Mutations in an antibody Fv against a SUI1 domain-containing protein

The target was a SUI1 domain-containing protein from Planctomycetota.

Target sequence: MAGLFDGTPLERPVTCSHCNEPVDACACPRDASGEVLLAKDQPVRIRVEKRKKGKHVTVISGIDPVASDLATILKKLKSACAAGGTISDGAIEIQGDHADRVQKELDGLGFRSRIVR

Starting heavy chain (HC) and light chain (LC), each numbered sequentially: VH: EVQLQESGPSLVKPSQTLSLTCSVTGDSIRSAYWSWIRKFPGNKLEYMGYIDGKGNTYYHPSLKSRISITRDTSKNQYYLQLNSVTTEDTATYYCARAGLSYWGQGTSVTVSS VL: DIVLTQSPATLSVTPGDSVSLSCRASQSVSFFLHWYQQKSHESPRLLIKYIDFRLSGIPSRFSGSGSGTDFTLSINSVETEDFGMYFCQQSIERPLTFGGGTKLEIK

Computed backbone of the complex, before any changes:
Amino acid sequence: MAGLFDGTPLERPVTCSHCNEPVDACACPRDASGEVLLAKDQPVRIRVEKRKKGKHVTVISGIDPVASDLATILKKLKSACAAGGTISDGAIEIQGDHADRVQKELDGLGFRSRIVR
Amino acid sequence: EVQLQESGPSLVKPSQTLSLTCSVTGDSIRSAYWSWIRKFPGNKLEYMGYIDGKGNTYYHPSLKSRISITRDTSKNQYYLQLNSVTTEDTATYYCARAGLSYWGQGTSVTVSS
Amino acid sequence: DIVLTQSPATLSVTPGDSVSLSCRASQSVSFFLHWYQQKSHESPRLLIKYIDFRLSGIPSRFSGSGSGTDFTLSINSVETEDFGMYFCQQSIERPLTFGGGTKLEIK
Repeated sequence: MAGLFDGTPLERPVTCSHCNEPVDACACPRDASGEVLLAKDQPVRIRVEKRKKGKHVTVISGIDPVASDLATILKKLKSACAAGGTISDGAIEIQGDHADRVQKELDGLGFRSRIVR
Repeated sequence: EVQLQESGPSLVKPSQTLSLTCSVTGDSIRSAYWSWIRKFPGNKLEYMGYIDGKGNTYYHPSLKSRISITRDTSKNQYYLQLNSVTTEDTATYYCARAGLSYWGQGTSVTVSS
Repeated sequence: DIVLTQSPATLSVTPGDSVSLSCRASQSVSFFLHWYQQKSHESPRLLIKYIDFRLSGIPSRFSGSGSGTDFTLSINSVETEDFGMYFCQQSIERPLTFGGGTKLEIK
């Protein structure tokens, strides 16, 4: 049975602290336990890899594609680095050695990231 | 601060229904998912199921035929019912908020003749 | 169901030692791996969520690492209050599962 004031104008709505919608309308991404998955929860890793012809690629992994829009993030990173890029196997790849700039951009989006070797 | 406290019987006879209450303060039970977990003798933990902020439930498949999780939003409580218990249901039962960062203190339940 | 295998089952140490506790998953859990501490007569306490995000109030001597199927909880310079049970838990899929635990005890 719902509470006495559920769904009435006299009851202050219970809102989601992450999206600020009423909890009944909340569509925040969640893990299988029901906990909201925030950008800062995701253990993002940034690695520079050497590819053919001595070219470098900056690889970003650890972003959940259901909780975060990889295509939108890719577009922002390509623009910030003035470089090409793609999504491969759930990871974002940016042409060139851009680890520091990528970390700065991801920090601005609310992710916590580490550059790894 | 969110606080959870389990209450209910400590002894239940085989074939009866185990009924437990989780009383929640410091948060609305509509704001999160609310879980039941149990710890068997020997330190094995089992996630039993949850009720979400909309009142929808999930149950562990091995318990699905016997378990019910319900709530009363006016009392800010949610409940566990486990039917047809056996001695293998003897455990410490915990209620917990989603993400399992807030747990009740646990209640020990023995199923014995 | 995803099986989480913790090793060793028991770890006997002297305060001041540094230790590593292992959790291995039967299939990838991505980063949906969490660590709990349970001391005698207490409820489980979440220490670290999502591999390496240490919760507020958890001492910095606790850290997590790993990916996919292999995860480690590290405790640098164990203190007397650290003895107890440690569990890993996955939240990538239902049913949610816990590891069998590692008992950290005084030598």

All structures and binding changes described here were predicted by computation, and none was measured.

Step 1 combined HC R30L/LC F31H, and predicted binding was stronger. HC R30 had formed a salt bridge with target D6, whereas the leucine made a nonpolar contact with target V14. LC F31 had rested against target L37, Q42, P43 and D64, while the more polar histidine met target R45, S61 and G62. The whole pose shifted: HC Y50 reached target S33, HC A98 reached target E35, LC F32 moved from target D31 and L37 to P43, and LC K49 lost its salt bridge to target D41. Neither mutation could be credited alone, and both entered the template, the design on which later mutations were made.

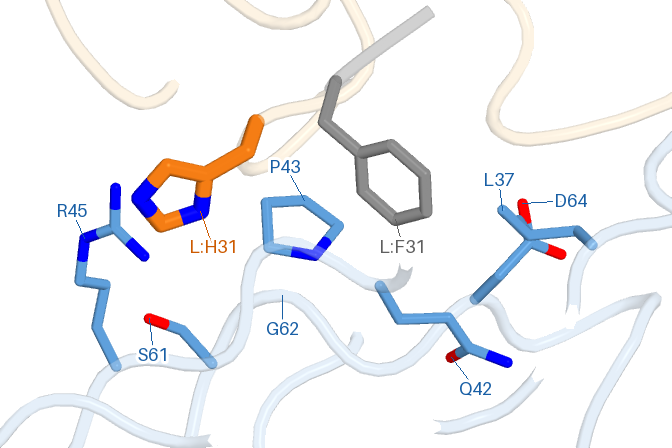
LC F31H, with the old side chain in gray, the new one in orange, and target L37, Q42, P43, R45, S61, G62 and D64 in blue. Only one of the repeated predictions is pictured each time, with dashes for its possible hydrogen bonds; only those that persist from model to model count as bonds in the text.

Step 2 tried LC S30G/E93S, and computed binding went down sharply. LC S30 had grazed target S61 and G62, and glycine kept no lasting contact. LC position 93 only brushed target A32 before and after. Such faint contacts did not explain so large a drop, although a looser loop or the lost charge might have contributed. The template was kept.

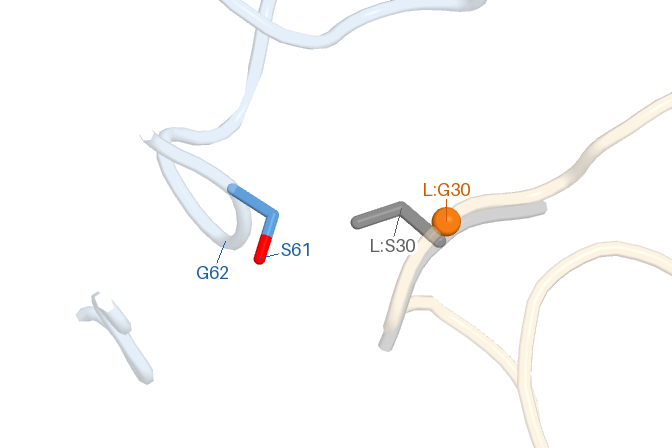
LC S30G beside target S61 and G62.

In step 3, LC S91V ranked far worse than the template and was dropped. Both side chains made only glancing contact with target A32 and D64. Elsewhere, HC A98 came away from target G34, and HC G99 lost its backbone hydrogen bond to target S33. The branched valine may have crowded the neighboring CDR-H3 loop out of position.

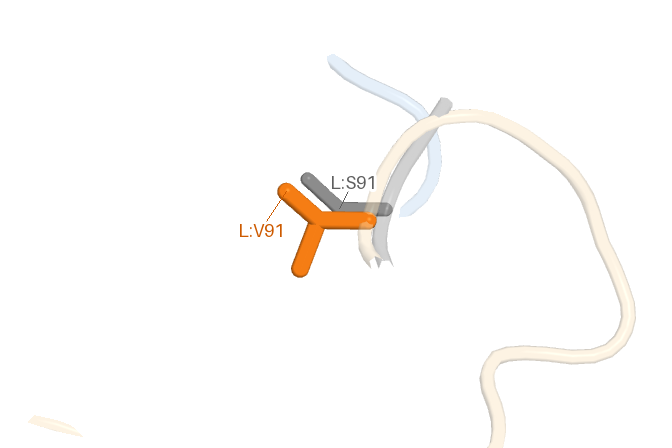
The site of LC S91V, with no target residue near enough to draw.

HC S35L, in step 4, was predicted to be harmless but brought no gain, so it was not adopted. Like serine, leucine only skimmed target S33, and HC Y50 lost its contact with that residue. The site apparently had room for a moderately larger, uncharged side chain.

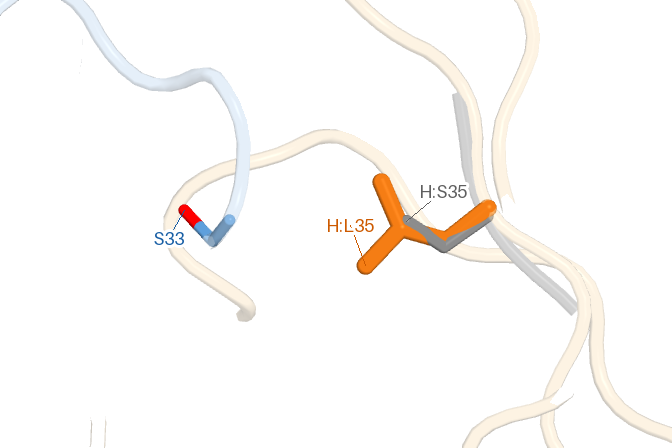
HC S35L near target S33.

Step 5 made HC S35R at the same position, and predicted binding was far weaker. Serine had lightly touched target S33, but with arginine the complex could not be modelled reliably. Since leucine was tolerated, the likely difficulty was arginine's greater length or its charge in a usually enclosed position. Serine stayed.

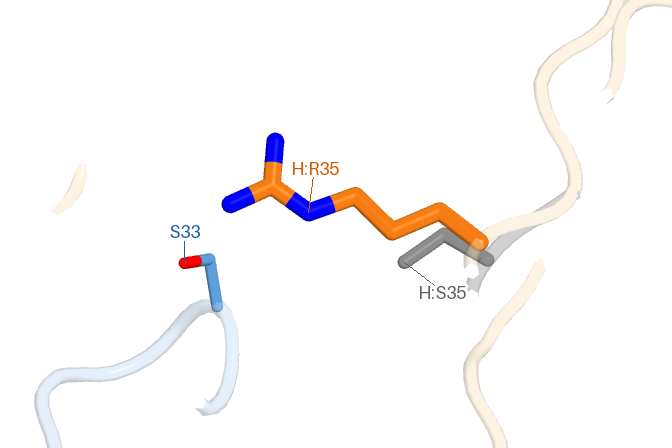
HC S35R laid onto the template's pose, with target S33.

Step 6 introduced HC D52S, which was predicted to be helpful. Neither residue at this CDR-H2 position held a consistent contact with the target, so the contacts did not explain the gain. Removing a negative charge may have eased the loop's approach to acidic target D24, but that was conjecture. The mutation joined the template.

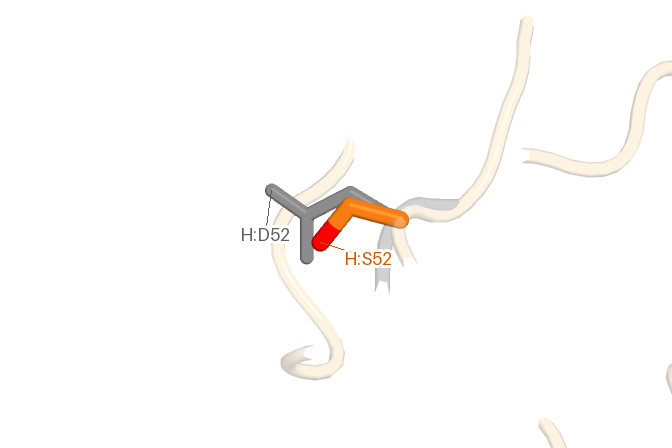
The site of HC D52S, with no target residue within drawing range.

With LC F32M/R94M in step 7, computed binding went far down. LC F32 had lain across target P43, G62, I63, D64 and P65, while LC R94 had leaned on target A32 and hydrogen bonded to its backbone. The variant gave no dependable pose. Methionine offers neither a flat ring nor a side-chain hydrogen bond donor, so either loss could have been responsible. Both mutations were discarded.

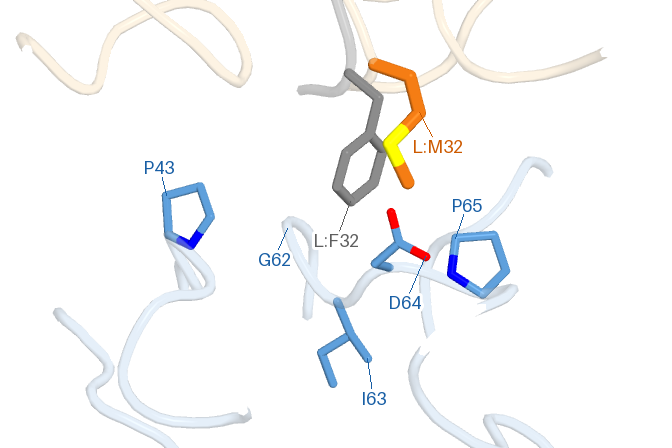
LC F32M with target P43, G62, I63, D64 and P65.

Step 8 paired HC Y33T/LC D52E and ranked worse. The HC Y33 ring had covered target R30 and G34. Threonine stayed against G34 and made hydrogen bonds involving target R30, G34 and E35, while LC E52 turned a faint contact with target R45 into a salt bridge. Around them, HC K54 traded its hydrogen bond to the backbone of target D24 for one to C26, HC S28 left target V14, and HC A98 left target G34. The new polar contacts seemingly did not repay the lost ring and the rearrangement, though the two mutations could not be judged separately. The template stood.

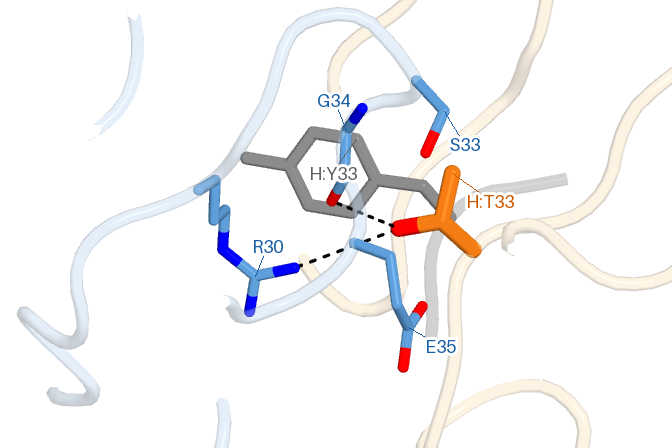
HC Y33T with target R30, S33, G34 and E35.

Step 9 tested LC I51A, and computed binding went up. Neither side chain was in sustained contact with the target, but the adjacent CDR-L1 loop adjusted. LC S30 gained a hydrogen bond to the backbone of target G62 and LC H31 reached target P43, while LC S28 left target D89 and LC F32 left target P65. Less bulk behind the loop may have let it settle more favorably. The mutation was carried forward.

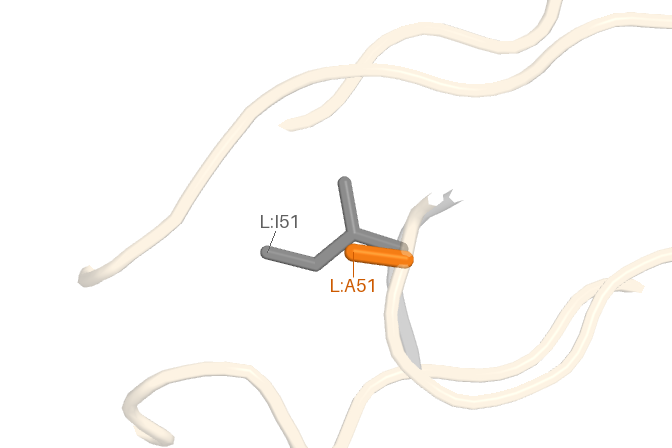
The site of LC I51A, with no target residue close enough to show.

LC R94F, in step 10, was expected to hurt binding greatly and was rejected. Arginine had contacted target A32 and donated a hydrogen bond to its backbone, which phenylalanine's side chain cannot do, and the variant could not be placed with confidence. Together with step 7, this suggested that nonpolar bulk was a poor substitute for arginine here.

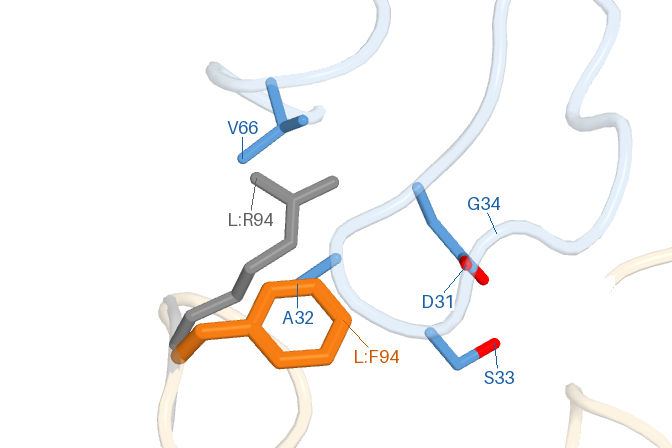
LC R94F laid onto the template's pose, with target D31, A32, S33, G34 and V66.

Step 11 made LC H31E, and predicted binding was about unchanged. Glutamate kept histidine's contacts with target P43, R45, S61 and G62, including the hydrogen bond to S61. It added a salt bridge to target R45, and LC D52 gained one to target R114. The cost of taking charged groups out of water may have cancelled the attraction. Histidine remained in the template.

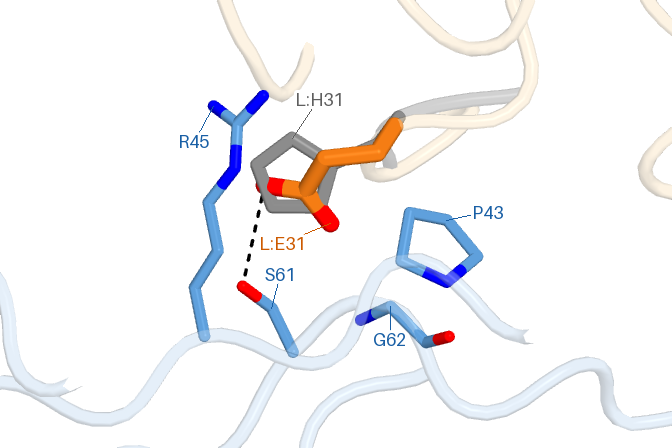
LC H31E with target P43, R45, S61 and G62.

In step 12, HC G99N was predicted to be harmful. Glycine's backbone hydrogen bond to target S33 gave way to an asparagine contact with target E35. That glutamate exchanged its salt bridge with LC K49 for one with HC R97, and HC A98 lost its hold on target G34 and E35. A side chain here probably disturbed the close fit of CDR-H3, so glycine was retained.

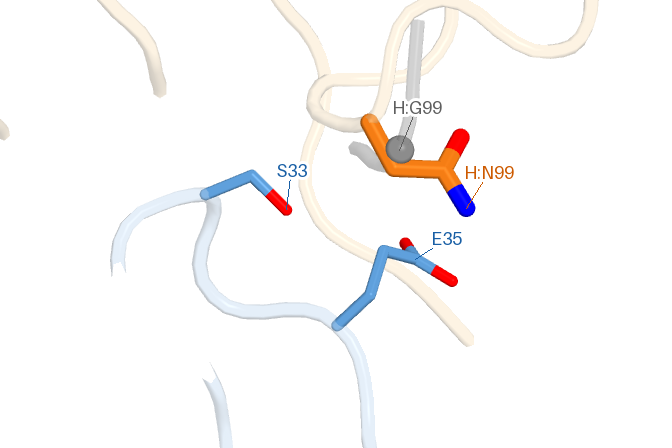
HC G99N with target S33 and E35.

Step 13 tried LC Y50S, which ranked far worse and was not kept. Serine still touched target P43, as tyrosine had, but LC H31 lost its hydrogen bond to target S61. Aromatic rings sit well against proline, and the much smaller serine probably covered less of it and gave the neighboring loop less support.

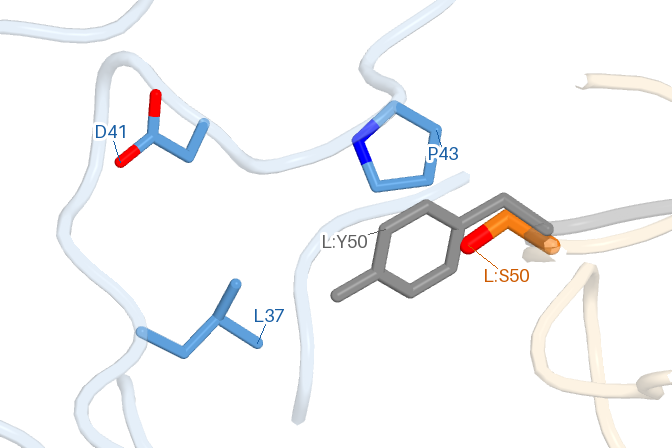
LC Y50S with target L37, D41 and P43.

For HC Y33F in step 14, computed binding held about level. Phenylalanine lay against target R30 and G34 just as tyrosine had, which suggested that the ring supplied the contact and the hydroxyl was dispensable. The template kept tyrosine.

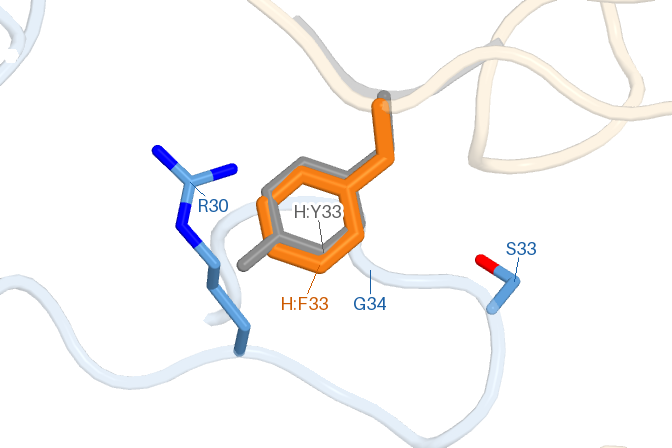
HC Y33F with target R30, S33 and G34.

Step 15 combined HC Y33P/G99E, and predicted binding was much weaker. Proline touched target G34 and E35 but gave up the ring's contact with target R30. HC E99 lost the backbone hydrogen bond to target S33 and set a negative charge against target E35, whose salt bridge with LC K49 disappeared. HC A98 also left target G34, and HC K54 lost its hydrogen bond to target D24. Repulsion and the missing ring were both plausible causes, and neither mutation was adopted.

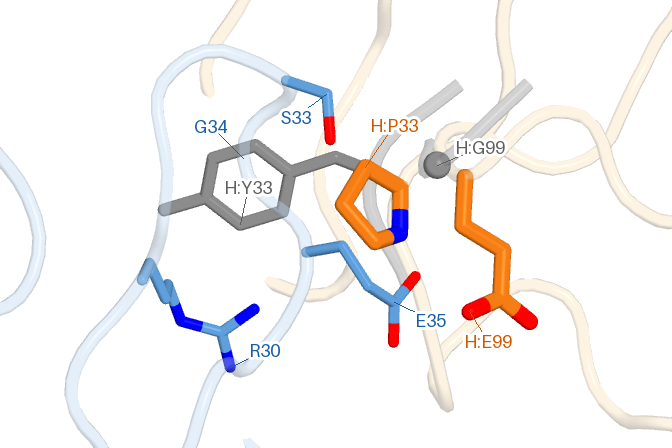
HC Y33P/G99E with target R30, S33, G34 and E35.

HC Y50H, in step 16, ranked about the same as the template and did not replace it. Tyrosine had pressed against target S33, while histidine only brushed target A32 and S33. As in step 4, loosening this contact appeared to cost little.

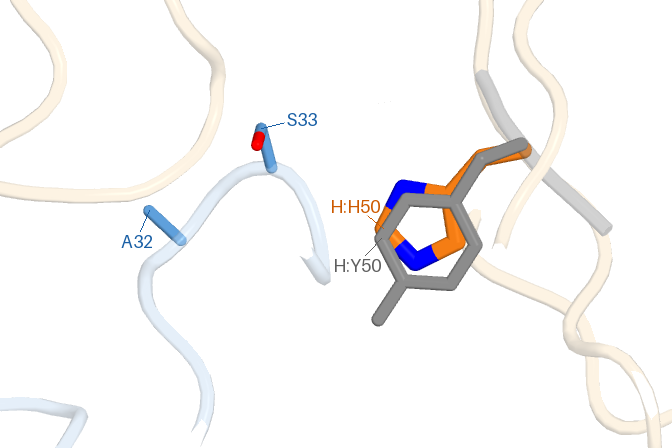
HC Y50H with target A32 and S33.

Step 17 introduced LC L96E, which was predicted to be very harmful. Leucine had fitted against target A32 and S33, and with glutamate no trustworthy pose emerged. Those small target residues offer no countercharge, so burying a carboxylate beside them was probably costly. Leucine stayed.

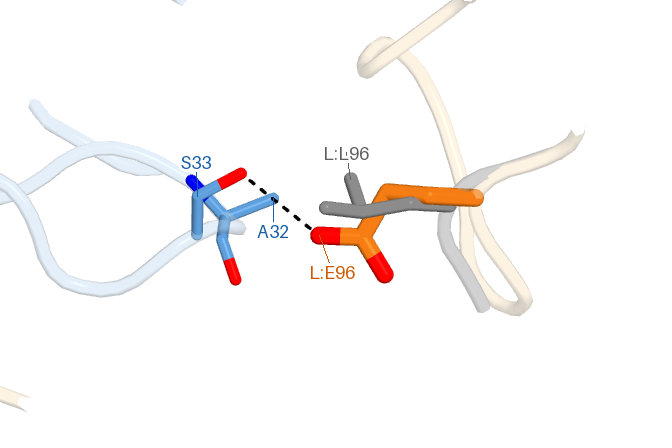
LC L96E with target A32 and S33.

The best design was the template from step 9, carrying HC R30L/D52S and LC F31H/I51A. It ranked far better than the starting antibody, and its interface was predicted with confidence.

Final sequences: VH: EVQLQESGPSLVKPSQTLSLTCSVTGDSILSAYWSWIRKFPGNKLEYMGYISGKGNTYYHPSLKSRISITRDTSKNQYYLQLNSVTTEDTATYYCARAGLSYWGQGTSVTVSS VL: DIVLTQSPATLSVTPGDSVSLSCRASQSVSHFLHWYQQKSHESPRLLIKYADFRLSGIPSRFSGSGSGTDFTLSINSVETEDFGMYFCQQSIERPLTFGGGTKLEIK

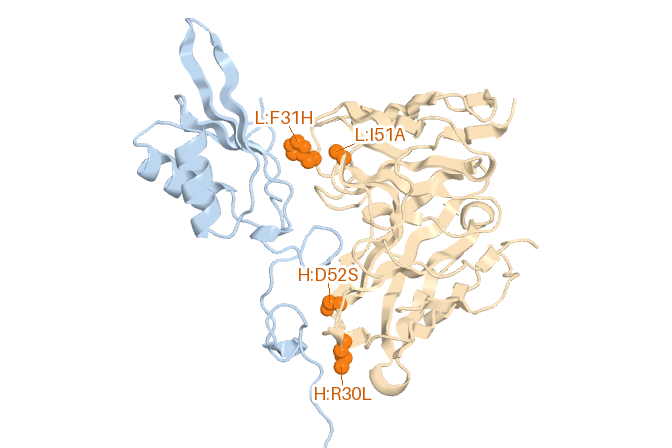
The whole final complex, with the target in pale blue, the binder in pale orange and the side chains that differ from the start as orange spheres.

Overall, the predictions favored a close fit around the target loop from R30 to E35. This called for a hydrogen-bonding arginine at LC 94, a nonpolar leucine at LC 96 and glycine at HC 99, with the small LC S91 nearby. An aromatic ring appeared to suit HC 33, where tyrosine and phenylalanine served about equally. At the second patch, around target P43, R45 and S61 to P65, the predictions favored a ring at LC 50 and probably at LC 32, while LC 31 accepted either histidine or glutamate as a hydrogen bond partner for target S61. Leucine at HC 30 met target V14, though its benefit was never separated from that of LC F31H. Just outside the direct contacts, the smaller HC S52 and LC A51 were each predicted to help.

The predictions disfavored arginine at HC 35, glutamate at LC 96, nonpolar replacements for LC R94 and added side chains at HC 99. Several poorly ranked variants shared the loss of the contact between HC A98 and target G34, which made that fit look worth preserving. Extra salt bridges to target R45 or R114 were not enough to strengthen predicted binding.